# A helical minibinder against adenylosuccinate lyase

The starting design was a 67-residue minibinder that laid two helices against adenylosuccinate lyase from Lactobacillales. All structures and outcomes below were computed rather than measured, so every statement about binding is a prediction.

Target sequence, possibly one domain of the enzyme: MSSVLDSKLMQGNFSTPEIREIWSDHNKLQAQLVVEATLSEVEGELGVIPPEAGEQIAQVAKVENFDLDALVRESAEKRHSLIALIHRLQYLAGESAGEFVHFGVGLE

Starting binder sequence: SRRRRRLAILKRVAKILKKKGSRMALRLFYYNYFPDLDEDDIEDILAGFPPEERAELRAIMYGDDDQ

A model of the two together, with the target as the first chain:
């Protein structure tokens, strides 16, 4: 599945609106997870959070761990999709690491 | 010092995201973290990049992809 989609991305957009929407939502989720993983890795390296928590968050911040259709529908119904993503990531990271998702930035 | 630590975190994250080459990740990073920053903080972050990269980063951050 991914190799065919990757080839079409390298060669340009497929023309149907439904396929363009899937690529856009998948790319947004993947990019947002890259941001959150990078943040957690940096915070662990700088000693702002436990390094182990940063590593755990980055390990679970992968698009295959999320229900894209459900997250897209919930984001469309809410005005702030980042909050929904953060809460799901906290759940995946578990009790010991979850409190350090999106730590110390942007919420207040 | 909390502000300074936040800026240090954001500056390092921005450098890693720029190296990864994802314009989408940089725009989302801007949307999620930069609205609370004033222009001095933003310029401090950009000062950590070579001058030729700063114009590209401003275009990504402010949504002006033509520049």
């Amino acid at each position: 599945m991914s190799s065919v989609l990757d080839s079409k991305l390298m060669q340009g957009n497929f023309s149907t609106p439904e396929i363009r929407e899937i690529w856009s939502d998948h790319n947004k989720l993947q990019a947002q997870l890259v941001v959150e993983a990078t943040l957690s890795e940096v915070e662990g390296e700088l000693g702002v959070i436990p390094p182990e928590a940063g590593e755990q968050i980055a390990q679970v911040a992968k698009v295959e761990n999320f229900d894209l259709d459900a997250l897209v529908r919930e984001s469309a119904e809410k005005r702030h999709s980042l909050i929904a993503l953060i809460h799901r990531l906290q759940y995946l990271a578990g009790e010991s690491a979850g409190e350090f998702v999106h730590f110390g930035v942007g919420l207040e | 010092s909390r502000r300074r630590r936040r800026l240090a975190i954001l500056k390092r994250v921005a450098k890693i995201l720029k190296k990864k080459g994802s314009r989408m990740a940089l725009r989302l990073f801007y949307y999620n973290y930069f609205p609370d920053l004033d222009e001095d903080d933003i310029e401090d972050i950009l000062a950590g990049f070579p001058p030729e990269e700063r114009a590209e980063l401003r275009a990504i951050m402010y949504g002006d992809d033509d520049q």

The binder's first helix followed a largely nonpolar strip of the target. Binder Arg5 and Ile9 lay against target Val48, while binder Val13, Ile16 and Leu17 together covered target Val35, Thr38, Leu39 and Val42. Binder Arg12 formed a salt bridge with target Glu45. On the binder's second helix, Met24 and Leu28 rested on target Ala31, and Phe29 on target Val35. Binder Asn32 and Tyr33 made hydrogen bonds to target Gln32 and Glu36, respectively.

At each step, mutations were made in the binder and the variant was compared with the baseline, meaning the best design up to that point.

1. The mutation evaluated was R12H, and the resulting binder was predicted to hold the target about as tightly as the baseline. Arg12, in the first helix, had lain against target Val42 and paired with target Glu45. Histidine, shorter and mostly uncharged, kept the packing but lost the salt bridge, suggesting that the charge pair contributed little. The starting design remained the baseline.

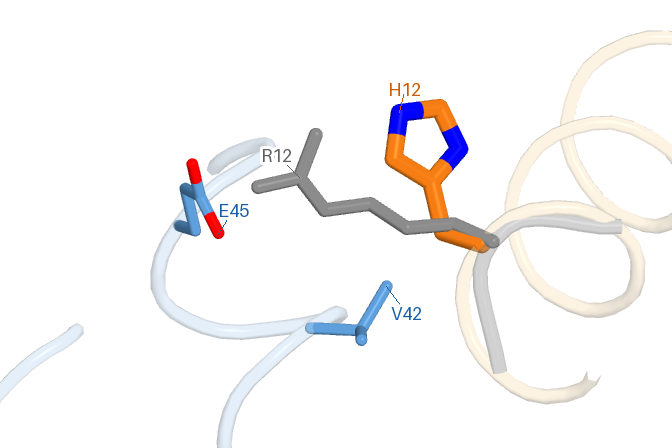
R12H beside target Val42 and Glu45, with the old side chain in gray, the new one in orange and target residues in blue. Only one of the repeated predictions is pictured each time, with dashes for its possible hydrogen bonds; a bond that most other predictions lack is treated as absent in the text.

2. On introducing A25T, predicted binding stayed put. In the second helix, Ala25 had only grazed target Ala31 and Val35, whereas the larger threonine settled against target Val34. Elsewhere, binder Arg2 gained a salt bridge to target Glu108, binder Lys20 left Val34, and binder Asn32 lost its hydrogen bond. These exchanges brought no net benefit, and alanine was retained.

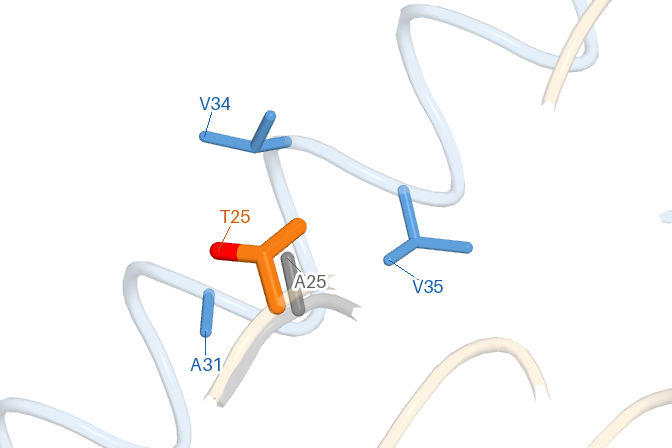
A25T with target Ala31, Val34 and Val35.

3. With Y33H, the computed affinity for the target stayed about where it was. Binder Tyr33 had packed against target Val35, His102 and Val105. Histidine preserved those contacts and the hydrogen bond to target Glu36, reached target Leu82, and added hydrogen bonds to target Gln32 and His102. Polar groups give up bonds to water when buried, which may explain why the richer network gained nothing. The baseline stood.

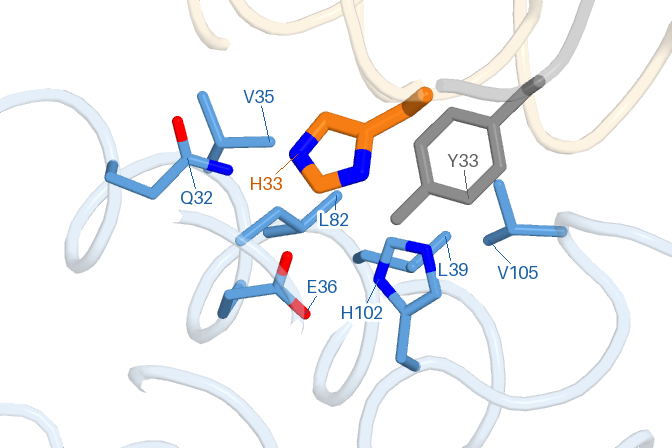
Y33H among target Gln32, Val35, Glu36, Leu39, Leu82, His102 and Val105.

4. Against the target, the M24V variant was predicted to perform on par with the baseline. Met24, in the second helix, had spanned target Lys28 and Ala31, and the shorter valine reached only Ala31. The Lys28 contact therefore appeared dispensable, but the mutation was not carried forward.

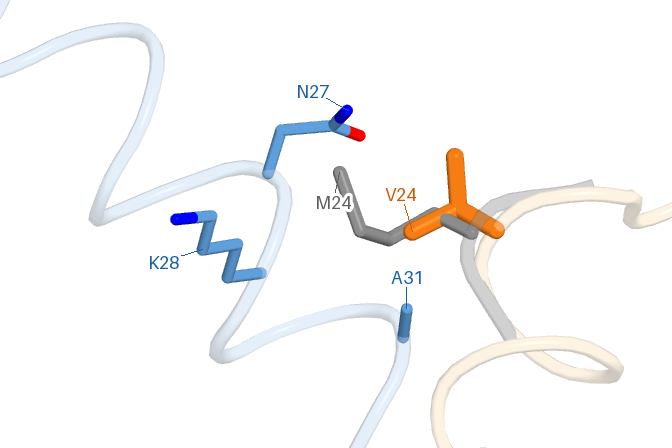
M24V near target Asn27, Lys28 and Ala31.

5. The D36S variant brought neither gain nor loss in predicted binding and was set aside. Asp36, in the second helix, had merely brushed target Gly106, and serine made no lasting contact. Removing a charge at this margin of the interface seemed to matter little.

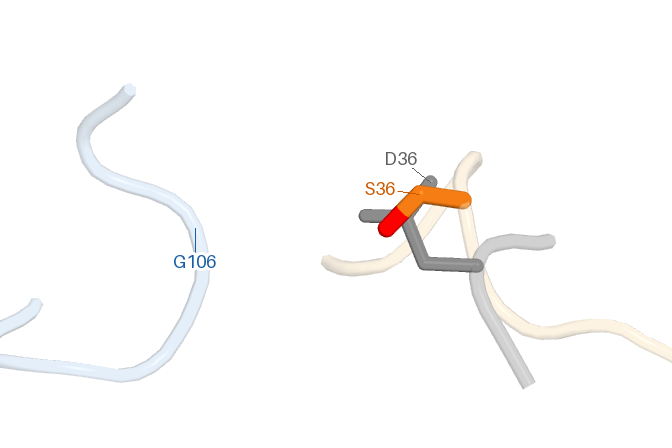
D36S near target Gly106.

6. The modeled interface for L10N, L17A and Y33F together was far worse than that of the baseline, and the set was discarded. The variant could not be placed on the target with confidence, so its contacts were unknown. Previously, binder Leu10 had skimmed target Val105, Leu17 had covered target Val35 and Thr38, and Tyr33 had bonded to target Glu36. The mutations made one leucine polar, shortened another and removed a hydroxyl. Lost nonpolar surface was a plausible cause, but this step could not separate the three.

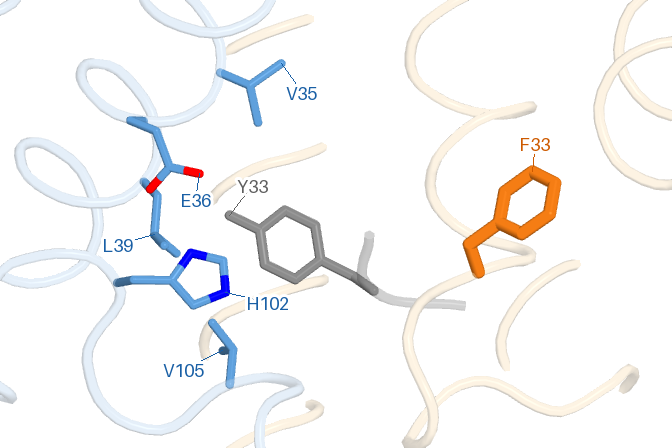
Y33F, with the variant laid onto the earlier design's pose, among target Val35, Glu36, Leu39, His102 and Val105.

7. The combination evaluated was R6K, I9V and I16M, all in the first helix, and it gave a binder expected to be about as tight as the baseline. Lys6, like the arginine before it, only skirted the target loop around Gly106. Val9 kept isoleucine's contact with target Glu43 but exchanged target Val48 for Val42 and Leu46. Met16 rested on target Thr38 as isoleucine had, and binder Asn32 lost its hydrogen bond. The strip apparently tolerated these chemically similar replacements as a group, and none was adopted.

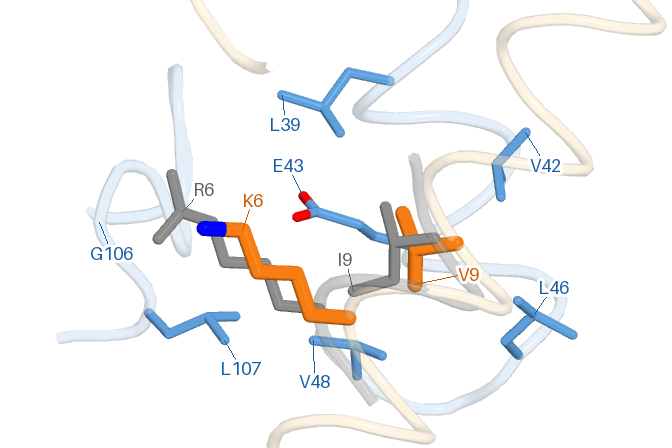
I9V and R6K with target Leu39, Val42, Glu43, Leu46, Val48, Gly106 and Leu107.

8. On combining L17W, F29W and N32Q, predicted binding went down sharply, and the baseline stood. No reliable bound arrangement emerged. Binder Leu17 and Phe29 had both met target Val35, while binder Asn32 had bonded to target Gln32 and touched target Leu82. All three replacements were larger, and two tryptophans around one valine may have crowded the interface, although no single mutation could be blamed.

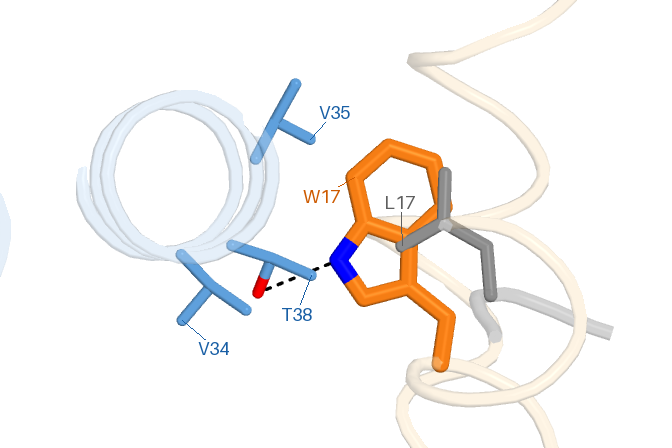
L17W with target Val34, Val35 and Thr38.

9. With V13I, the predicted affinity fell, and valine was retained. Isoleucine met the same target residues from the first helix, Thr38, Leu39 and Val42, so its extra carbon found no new partner. It may instead have strained an already snug fit. Binder Asn32 also lost its hydrogen bond, but that had happened without penalty in steps 2 and 7, and the contacts did not settle the cause.

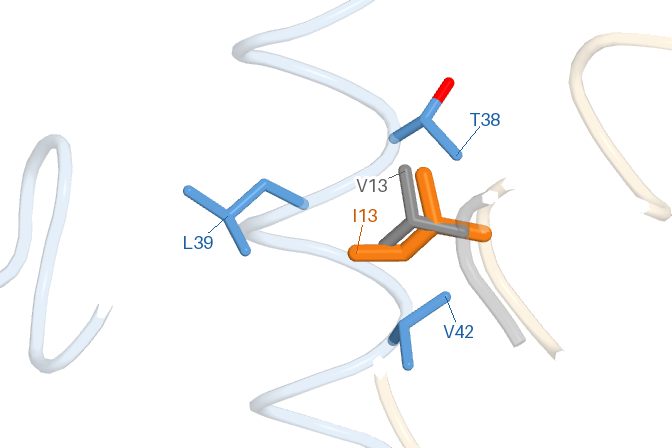
V13I against target Thr38, Leu39 and Val42.

10. The variant carrying R5Q, I16T and Y33F was predicted to perform better against the target and became the baseline. Binder Gln5 stayed on target Val48, and Thr16 on target Thr38. Phe33 kept target His102 and Val105 but gave up Val35 and, lacking a hydroxyl, the bond to Glu36. Elsewhere, binder Arg6 came onto target Val105, and binder Lys20 left target Val34 to form a hydrogen bond with target Thr38 and a salt bridge with target Glu41. Binder Val13 and Met24 lost target Thr38 and Lys28, respectively. The helices may have seated more favorably, but the credit belonged to the set. Its success did suggest that Y33F alone had not caused the loss in step 6.

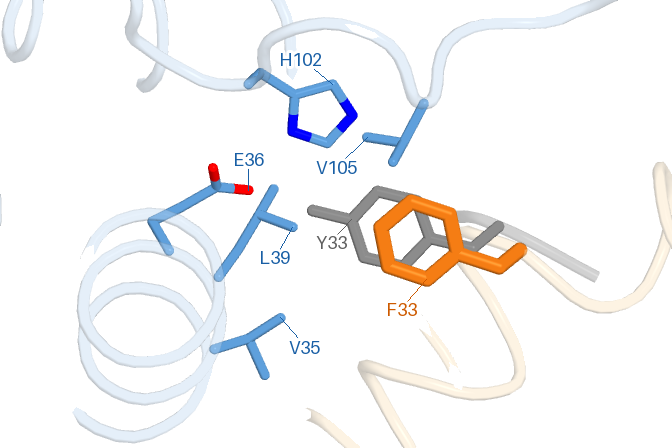
Y33F among target Val35, Glu36, Leu39, His102 and Val105.

11. The L17A variant was predicted to bind far worse and was dropped. Leucine had reached from the first helix to target Val35 and Thr38, whereas alanine scarcely reached Thr38. New contacts from binder Val13 to Thr38 and from binder Phe33 to Val35 did not compensate. The isolated mutation pointed to Leu17 as a hydrophobic anchor and could account for much of the loss in step 6.

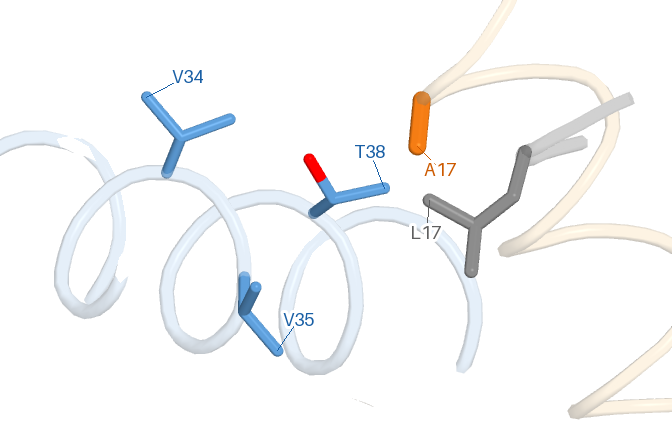
L17A with target Val34, Val35 and Thr38.

12. Binding with A14L was predicted to be better than that of the baseline, and the mutation was carried forward. Neither alanine nor leucine at this first-helix position made sustained contact with the target. Binder Lys20 even lost its bonds to target Thr38 and Glu41, and binder Phe29 eased away from target Val35. The contacts thus did not explain the gain. Leucine may have improved packing within the binder, steadying the helices that faced the target.

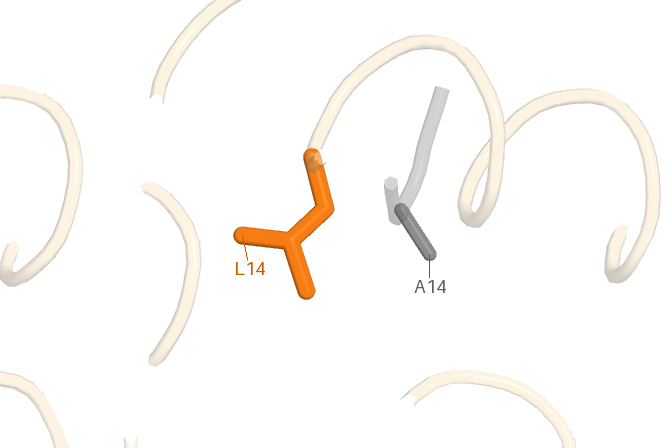
A14L, with no target residue close enough to be drawn.

13. The mutation evaluated was F29S, and the result was predicted to be a far looser binder than the new baseline. Phe29, in the second helix, had by now only a glancing contact with target Val35. Serine actually packed against that valine, while binder Arg6 gained a hydrogen bond to the backbone of target Val105 and binder Phe33 reached target Leu39. Since added contacts could not explain a loss, the ring had probably supported the binder's own core. Phenylalanine was retained.

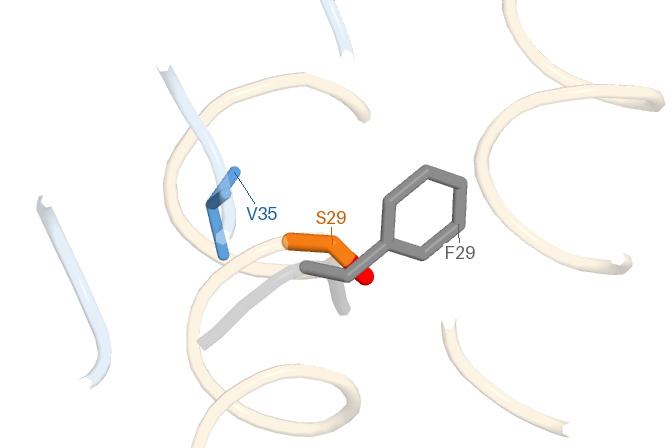
F29S beside target Val35.

14. On introducing Y30F, predicted binding held steady, and the baseline was unchanged. Neither ring at this second-helix position engaged the target consistently, so the hydroxyl appeared to have no role in recognition.

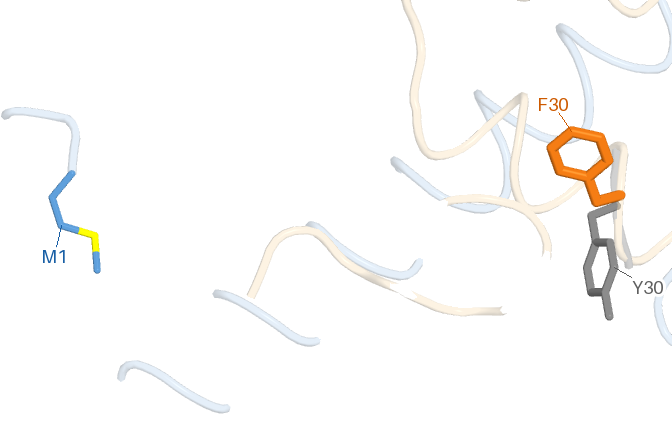
Y30F with target Met1.

15. With R2Q, A25L and L28F, the computed affinity fell steeply, and the set was rejected. Binder position 2 had no stable target contact before or after. Leu25 pressed on target Ala31 and Val34, which alanine had only grazed. Leu28 had covered target Lys28, Ala31 and Gln32, but phenylalanine kept only Gln32 and added Val35. Binder Phe33 gained target Leu39, and binder Asn32 lost its hydrogen bond. Two larger side chains a helical turn apart may have displaced the second helix, though their effects were not separated.

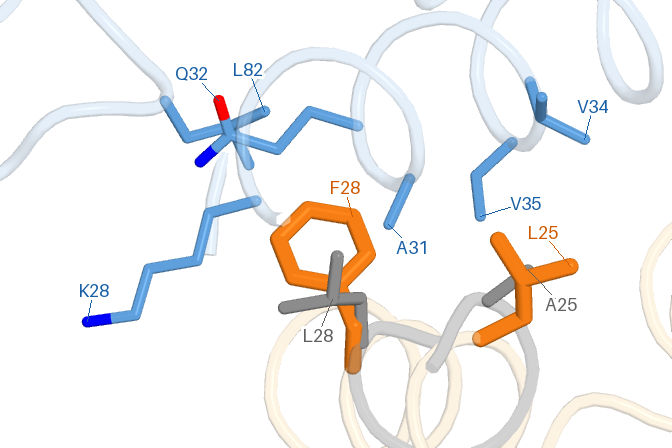
L28F and A25L with target Lys28, Ala31, Gln32, Val34, Val35 and Leu82.

16. Against the target, the A8I variant was expected to perform much like the baseline and was not kept. From the first helix, isoleucine brushed target Leu46 as lightly as alanine had. The added hydrophobic bulk evidently found little surface to bury.

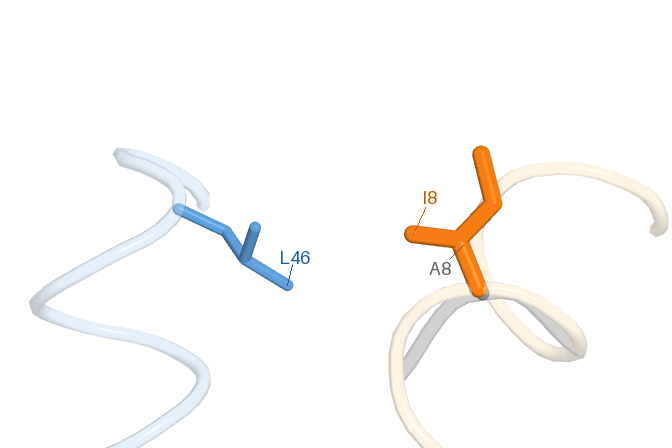
A8I near target Leu46.

17. The K20M variant offered no predicted gain or loss, so lysine stayed. Both side chains lay against target Val34 from the first helix. Methionine resembles the nonpolar stem of lysine, which suggested that this stem sufficed without the terminal charge.

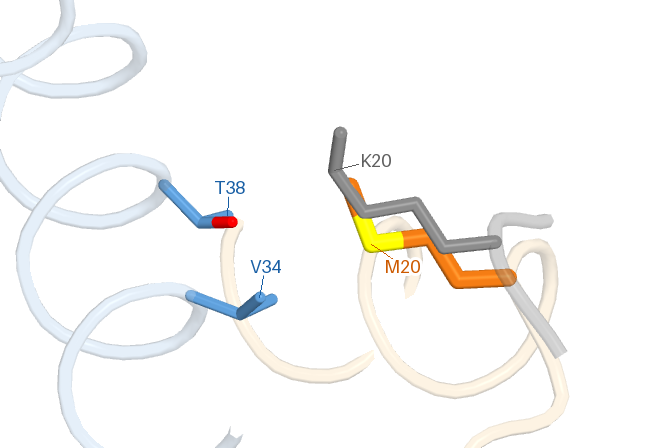
K20M beside target Val34 and Thr38.

18. The modeled interface for R6H, A25V and L28N was worse than that of the baseline, and the set was not adopted. Binder His6 kept arginine's contact with target Val105, and Val25 packed more fully than alanine on target Ala31 and Val34. Asn28 retained target Ala31 and Gln32 but traded Lys28 for Val35. Binder Met24, Phe29 and Phe33 gained target Asn27, Val35 and Leu39, respectively, while binder Asn32 lost its hydrogen bond. Placing an amide on a largely nonpolar patch may have been costly. As in step 15, however, position 25 had grown while Leu28 was replaced, leaving the cause unresolved.

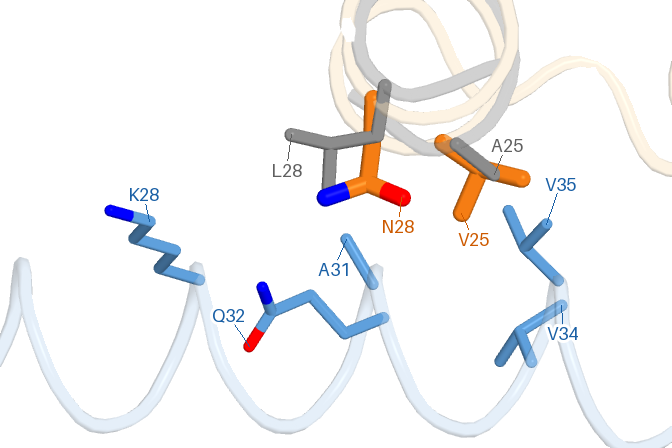
L28N and A25V with target Lys28, Ala31, Gln32, Val34 and Val35.

19. The combination evaluated was R6E, V13S and F33M, and it was predicted to bind more loosely than the baseline, which was retained. Binder Glu6 stayed on target Val105 and added a hydrogen bond to the backbone of target Gly106. Met33 kept phenylalanine's contacts with target His102 and Val105. Ser13, however, only skimmed target Thr38, Leu39 and Val42, where valine had packed against the last two. Binder Lys20 regained its bonds to target Thr38 and Glu41, and binder Phe29 returned to target Val35. Lost hydrophobic packing at position 13 was a likely cause, although it was not isolated.

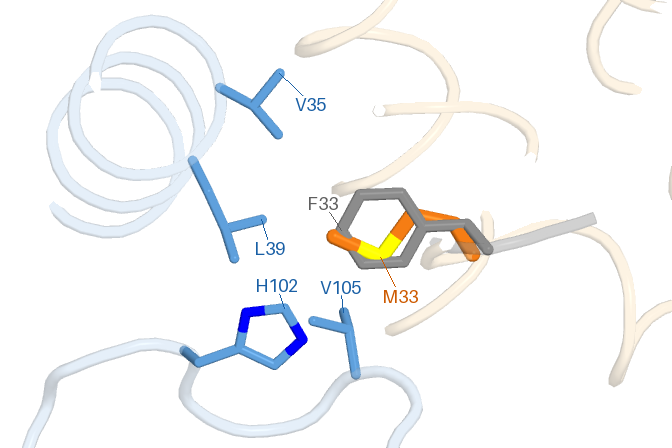
F33M among target Val35, Leu39, His102 and Val105.

The best design overall was that of step 12, carrying R5Q, A14L, I16T and Y33F. It was predicted to bind far better than the starting design, and its interface was modeled with confidence. Its contacts also included binder Leu10 on target Val105 and binder Tyr31 on target Ser3 and Asp6.

Final binder sequence: SRRRQRLAILKRVLKTLKKKGSRMALRLFYYNFFPDLDEDDIEDILAGFPPEERAELRAIMYGDDDQ

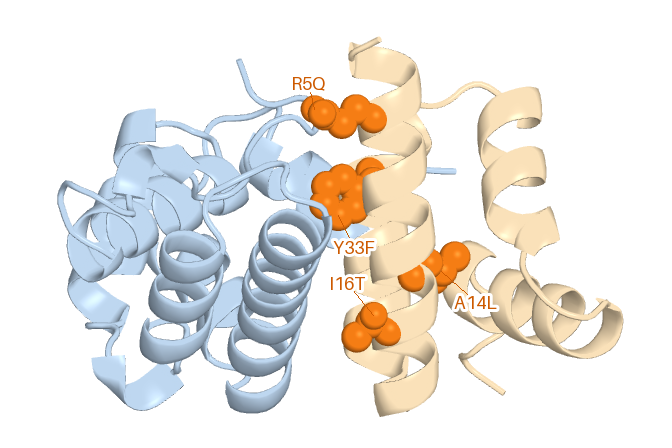
The whole final complex, with the target in pale blue, the binder in pale orange and the side chains that differ from the start as orange spheres.

For this target, the predictions favored nonpolar side chains of well-matched size along the helix bearing Ala31, Val35, Thr38, Leu39 and Val42. The clearest preferences were for binder Leu17 over target Val35 and Thr38, and binder Val13 against target Leu39 and Val42. Binder Leu14 and Phe29 were also favored despite little direct contact, probably as internal support. Evidence from grouped mutations supported keeping binder Leu28 over target Ala31 and Gln32, and Phe33 against target His102 and Val105, accompanied by Gln5 and Thr16. Binder positions 8, 12, 20, 24, 30 and 36 each tolerated the replacement tried, and extra hydrogen bonds or salt bridges were no reliable guide to improvement. The predictions argued against cutting back Leu17 or Phe29 and against enlarging Val13, and, less directly, against making positions 13 or 28 polar or crowding the target's Ala31 and Val35 with several bulky side chains.